The target was the divalent cation tolerance protein from Veillonellaceae.

Target sequence: MKQYKVQVYLPPEALYDIRDAVVKAGGGVIGNYSGCMSWWEVQSCWRSEEGAVPYNGEVGELTEGTEFLLEFRCDEAHIRAAVNRIKEVHPYERPVINVFLLDDLSF

Starting nanobody, numbered sequentially along its chain: QVQLQESGGGLVQAGGSLRLSCAASGNDLYYYPKGWYRQAPGKEREFVAGIDYQQNTKYADSVKGRFTISRDNAKNTVYLQMNSLKPEDTAVYYCAVLRYSTWYDSSNILYWGQGTQVTVSS

All structures here were computed, and every statement about binding is a prediction scored from a modeled interface, not a measurement.

The first variant, Y31W/R99V, had far weaker predicted binding than the starting design. In the binder's CDR1 loop, Y31 had nestled against target P12, L15, Y16 and F68, with a backbone hydrogen bond to Y16 and a further hydrogen bond to target W39. In CDR3, R99 had formed a salt bridge with target D17. The variant could not be placed reliably on the target, so its contacts were unknown. Tryptophan may have been too bulky, and valine cannot pair with a charge, but neither replacement could be blamed individually. The starting design remained the incumbent, the best design so far.

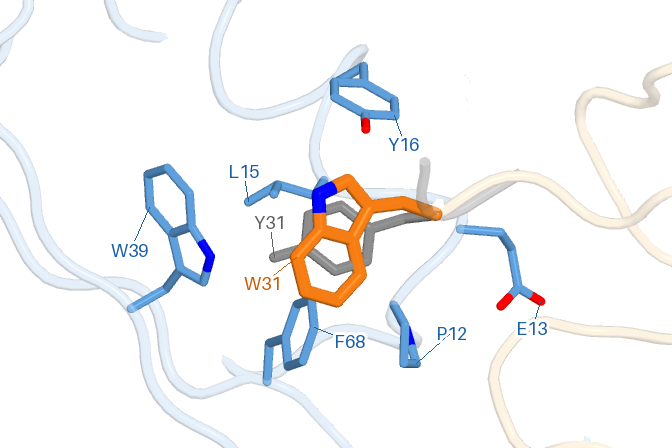
Y31W laid onto the earlier design's pose near target P12, L15, Y16, W39 and F68, with the old side chain gray, the new one orange and target residues blue. The close-ups each come from a single predicted structure, whose polar contacts are dashed; the text counts only contacts that most of the models share.

Y31D, made alone, was also far inferior by the score, and again no dependable pose emerged. Aspartate is short and charged, and burying it costs favorable interactions with water. It was probably a poor substitute for a ring lying against the largely nonpolar patch of target P12, L15, Y16 and F68.

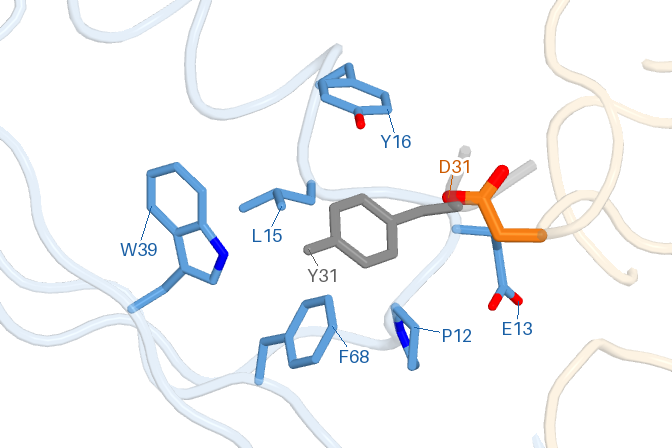
Y31D beside target P12, L15, Y16, W39 and F68.

With Y32R in CDR1, predicted binding became stronger. The tyrosine had only rested against target Y16. Arginine kept that contact while adding a salt bridge to target D17 and a hydrogen bond to the backbone of target E13. Its long stem and positive tip apparently suited a helix that presents aromatic and acidic side chains together. Binder R99 also settled against D17, and binder Y100 gained contact with target A14 and a hydrogen bond to D17, although binder Y53 let go of target E41 and F68. This variant became the incumbent.

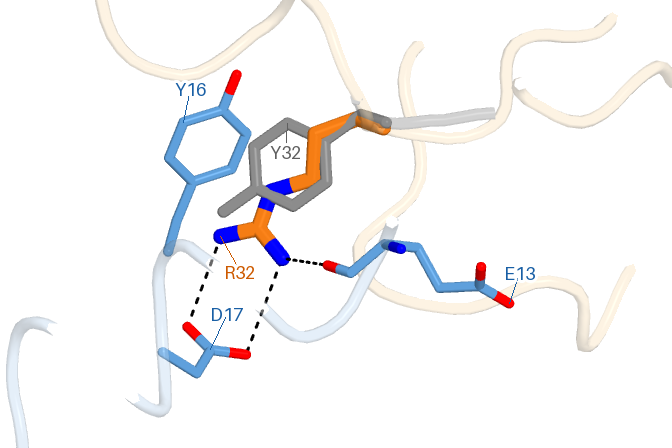
Y32R with target E13, Y16 and D17.

L29W, also in CDR1, weakened predicted binding. Leucine had only grazed target Y16, and the much larger tryptophan did no more, while binder R99 lost its close fit against target D17. The extra bulk bought no new contact and may have disturbed the loop, though the contacts explained little of the decline.

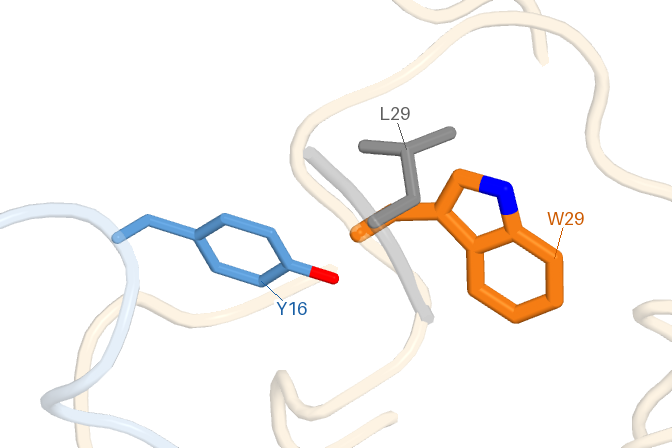
L29W next to target Y16.

The charge reversal R99D scored as far inferior to the incumbent. Where arginine had leaned on target D17 and formed a salt bridge, aspartate put one negative charge close to another. The changes reached CDR1, where binder D28 lost its salt bridge to target R19, and binder Y30 and Y31 lost their backbone hydrogen bonds to target Y16. Binder Y53 regained target F68, but repulsion at D17 had probably unsettled the wider interface.

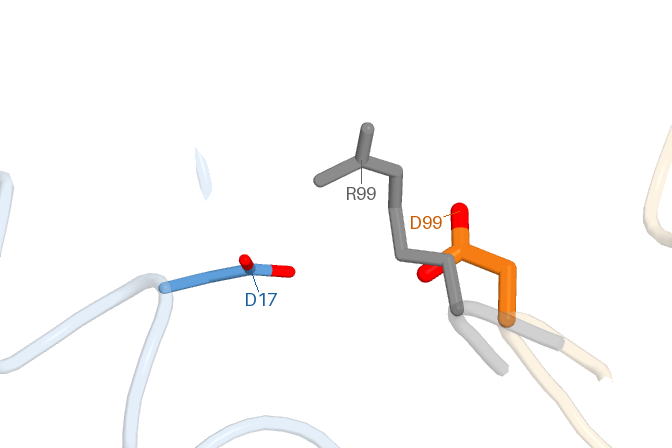
R99D and target D17.

Predicted binding was weaker for L29V/Y53A. At binder position 29, valine brushed target Y16 just as leucine had. In CDR2, Y53 had lain against target P12, whereas alanine made no lasting contact, and binder S101 also lost a hydrogen bond to target E13. Aromatic rings stack well on proline, so removing the ring was a plausible cause, but the paired replacements left that unproven.

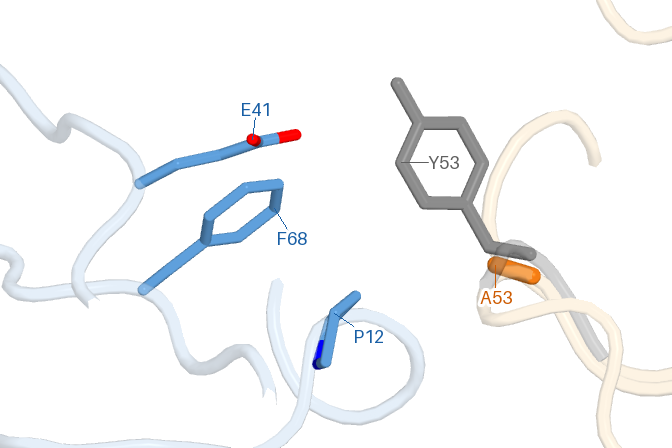
Y53A with target P12, E41 and F68.

Y31F/Q54G was likewise inferior by the score. Phenylalanine preserved the contacts of binder Y31 with target P12, L15, Y16 and F68, but the backbone hydrogen bond to Y16 disappeared. In CDR2, Q54 had touched P12 and hydrogen-bonded to the backbone of target T66, which glycine hardly reached. Binder Y53 picked up F68, while binder D28 lost its salt bridge to target R19, and binder Y30 and R32 lost their hold on Y16. Either the missing hydroxyl or the flexibility of glycine could have loosened the fit. Keeping a ring at position 31 was not enough in this pairing.

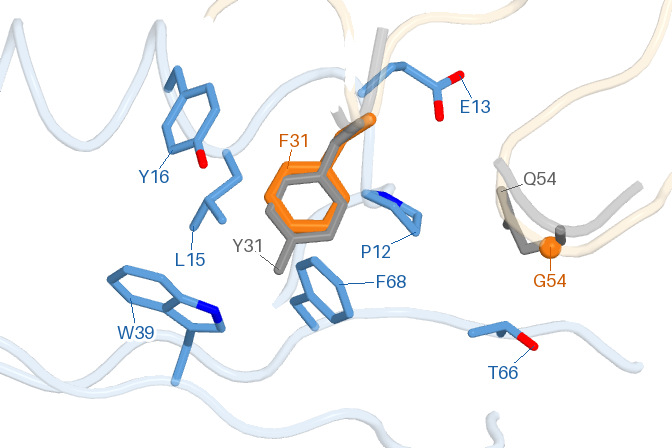
Y31F/Q54G among target P12, L15, Y16, T66 and F68.

The CDR1 pair D28H/Y30F made predicted binding much weaker. Binder D28 had rested on target Y16 and paired with target R19, but histidine lacked the negative charge and only skimmed Y16. Binder Y30 had offered Y16 a backbone hydrogen bond, whereas phenylalanine had no consistent contact. Binder Y31 lost its own backbone bond to Y16, R32 slipped off that ring, and R99 fitted less closely against target D17. Phenylalanine has the same backbone as tyrosine, so these losses suggested a shifted loop, without showing which replacement had moved it.

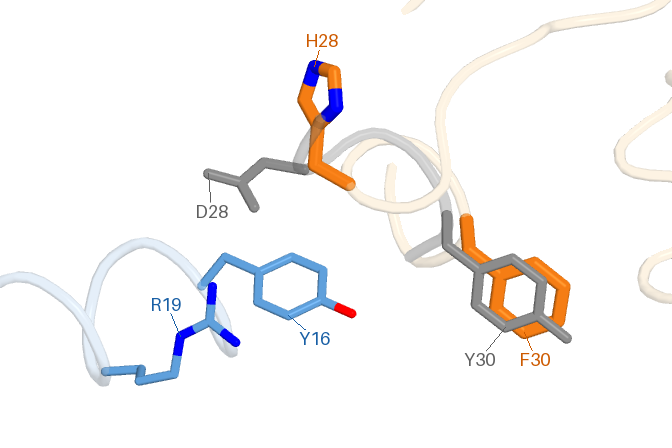
D28H/Y30F near target Y16 and R19.

R99K left predicted binding essentially unchanged. Lysine gave up arginine's salt bridge and close contact with target D17, merely approaching D17 and E13. Binder Y31 and Y53 formed hydrogen bonds to target W39 and E41, respectively, while binder S101 lost its bonds to target E13 and Y55, and binder D28 came near the like-charged target D20. Read alongside R99D, this suggested that a compatible charge mattered more than the particular salt bridge. The incumbent kept R99.

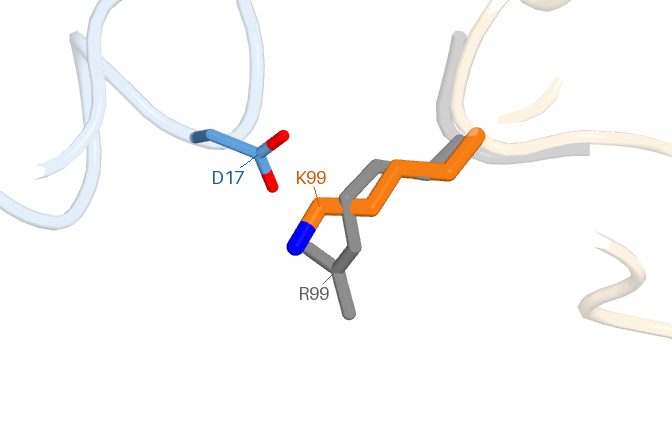
R99K and target D17.

By the score, Y31N was inferior to the incumbent. Asparagine retained the backbone hydrogen bond to target Y16, added another hydrogen bond to it, and still touched Y16 and F68, but it no longer covered target P12 and L15. Binder Y53 recovered target E41 and F68. Meanwhile, binder R99 loosened against target D17, S101 lost its bonds to target E13 and Y55, and D28 approached target D20. A small neutral amide could evidently occupy the site, but its polar contacts seemed not to repay the lost nonpolar coverage.

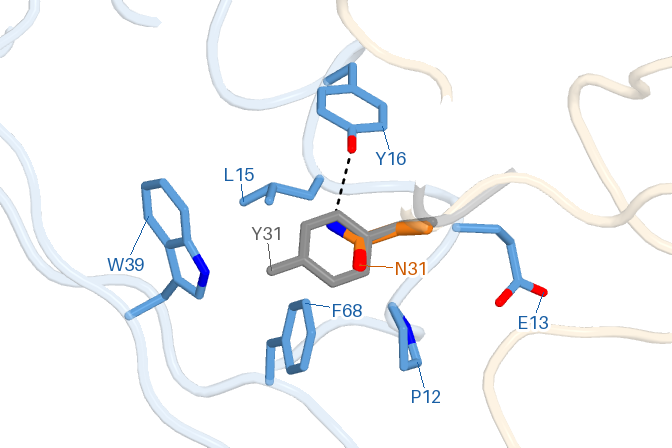
Y31N beside target P12, L15, Y16 and F68.

Y31D was then tried in the incumbent carrying R32, and predicted binding was far weaker. The tyrosine's contacts with target P12, L15, Y16 and F68 gave way to a complex too uncertain to interpret. Since the similarly sized asparagine had kept a pose, the negative charge probably imposed a penalty beyond the loss of the ring.

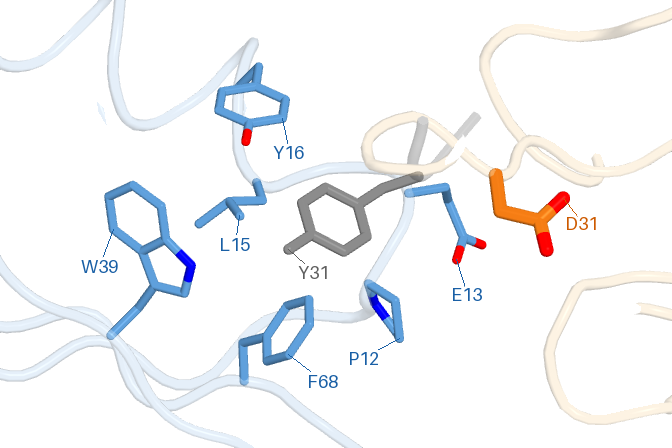
Y31D with target P12, L15, Y16, W39 and F68.

R32P gave weaker predicted binding. Proline still lay against target Y16 but could supply neither arginine's salt bridge to target D17 nor its hydrogen bond to the backbone of target E13. Binder Y30 and Y31 lost their backbone bonds to Y16, perhaps because proline constrained the loop. Binder R99 also eased away from D17 and D28 neared target D20, and gains by binder Y31 at target W39 and binder Y53 at target F68 did not compensate. Tyrosine, arginine and proline had all touched Y16, so arginine's advantage likely came from its polar tip.

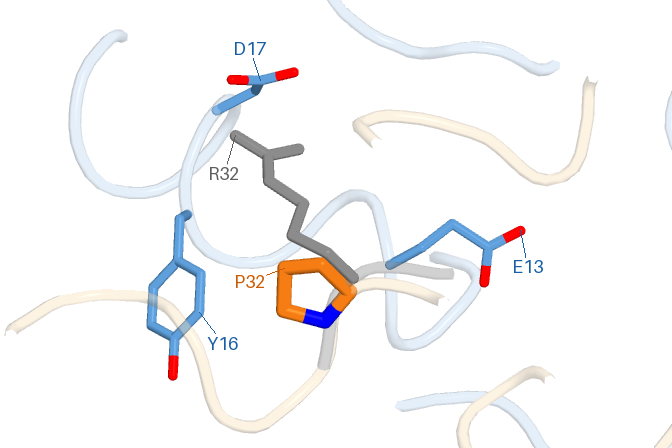
R32P facing target E13, Y16 and D17.

L29I/Q54N proved superior by the score and became the incumbent. Isoleucine, like leucine, made only glancing contact with target Y16. At binder position 54, the shorter asparagine kept the hydrogen bond to the backbone of target T66 and gave up the contact with target P12. No new interaction accounted for the gain, and it could not be assigned to either replacement.

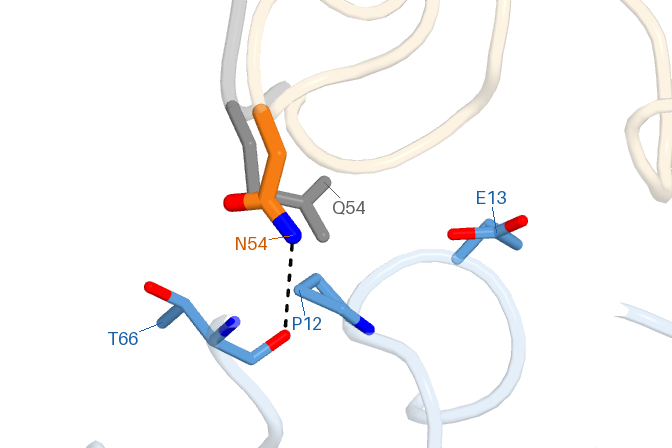
Q54N with target P12, E13 and T66.

N54S made no appreciable difference to predicted binding. Serine lost asparagine's hydrogen bond to the backbone of target T66 and sat at the fringe of T66 and P12. That bond therefore appeared dispensable, and the incumbent was retained.

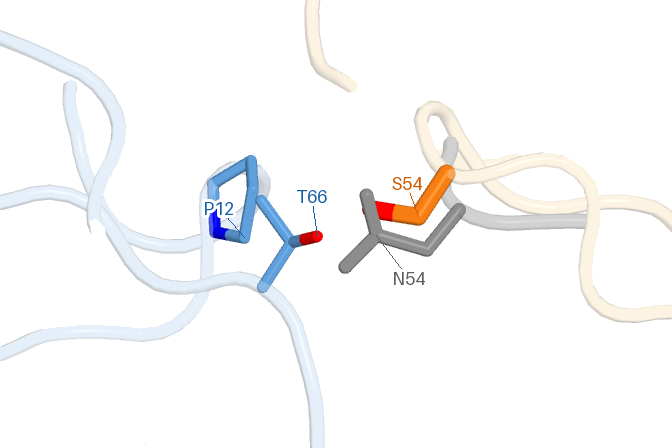
N54S near target P12 and T66.

The CDR3 pair Y100A/S101N scored about level with the incumbent. Binder Y100 had contacted target E13, A14, Y55 and P91, with hydrogen bonds to target D17 and the backbone of target V89. Binder S101 had hydrogen-bonded to E13 and, through a backbone interaction, to Y55. Alanine and asparagine each only brushed E13 and Y55. The contacts did not explain why so much could be lost at so little cost, but this region seemed to contribute less than its appearance suggested. Neither replacement was kept.

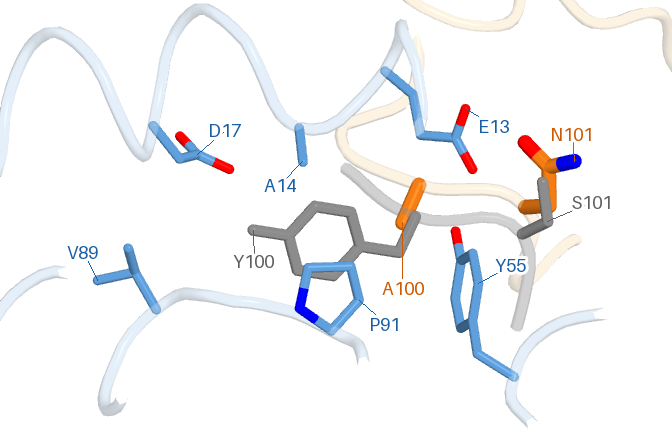
Y100A/S101N with target E13, A14, D17, Y55, V89 and P91.

Predicted binding also held steady with I29L/Y100F. Restoring leucine at binder position 29 left the faint contact with target Y16 as it was. At binder position 100, phenylalanine stayed against target A14, Y55 and P91, while losing the contact with E13 and the hydrogen bonds to D17 and V89. The tyrosine hydroxyl seemed unnecessary, although offsetting effects within the pair could not be excluded. The incumbent stood.

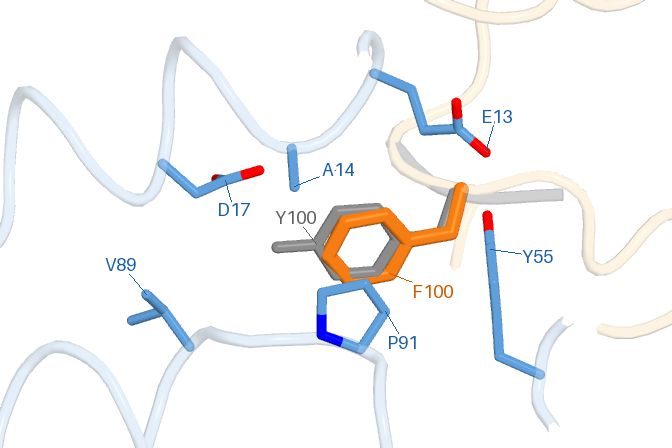
Y100F among target A14, D17, Y55, V89 and P91.

Y100L strengthened predicted binding. Leucine kept only the tyrosine's contacts with target Y55 and P91, and neighboring binder S101 gained a backbone hydrogen bond to target E13. A medium-sized nonpolar side chain may have fitted these loop residues while letting CDR3 settle more comfortably. That reading was consistent with the variants containing the smaller alanine or the larger phenylalanine, neither of which had brought a gain. Y100L was carried into the incumbent.

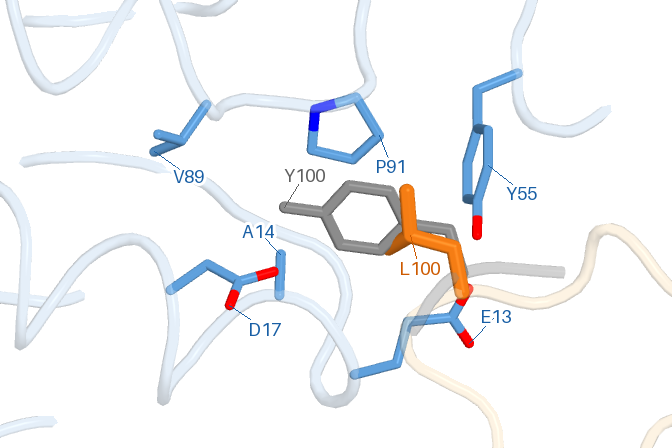
Y100L with target E13, A14, D17, Y55, V89 and P91.

N54V was neither superior nor inferior by the score. Valine exchanged the hydrogen bond to target T66 for nonpolar contact with the same residue, and binder L100 lost touch with target Y55. As with serine, the result suggested that binder position 54 accepted varied chemistry. N54 stayed.

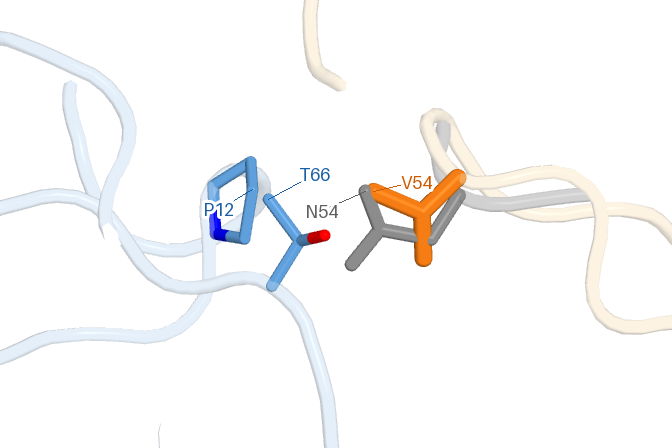
N54V beside target P12 and T66.

The best design overall carried L29I/Y32R/Q54N/Y100L. Its interface was modeled with confidence, and its predicted binding was far stronger than that of the starting nanobody.

Final sequence: QVQLQESGGGLVQAGGSLRLSCAASGNDIYYRPKGWYRQAPGKEREFVAGIDYNQNTKYADSVKGRFTISRDNAKNTVYLQMNSLKPEDTAVYYCAVLRLSTWYDSSNILYWGQGTQVTVSS

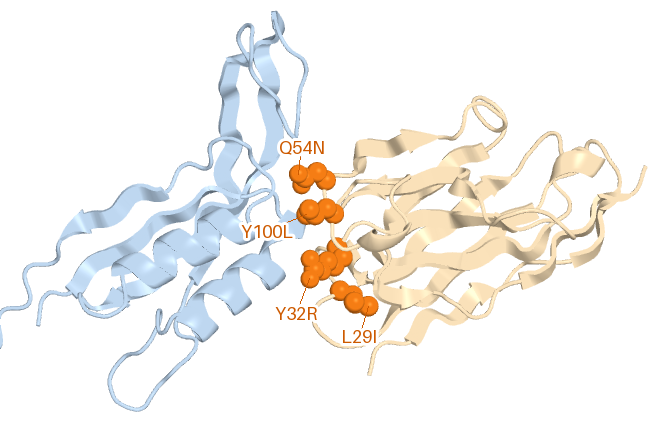
The whole final complex, with the target pale blue, the binder pale orange and the side chains that differ from the start as orange spheres.

The predictions favored a binder that held the target's helical stretch from P12 to R19, chiefly through CDR1. They preferred tyrosine at binder position 31 to cover target P12, L15, Y16 and F68, with the backbone at positions 30 and 31 placed to hydrogen-bond to Y16. Target D17 called for positive partners: arginine at binder position 32, and arginine or lysine at 99. Binder D28 opposite target R19 and binder Y53 against target P12 looked worth keeping, though each was replaced only as part of a pair.

Around that core, the predictions favored leucine at binder position 100 against target Y55 and P91, and isoleucine or leucine at 29, while position 54 tolerated asparagine, serine or valine. They argued most strongly against aspartate at binder positions 31 and 99, and also against asparagine at 31, proline at 32 and tryptophan at 29.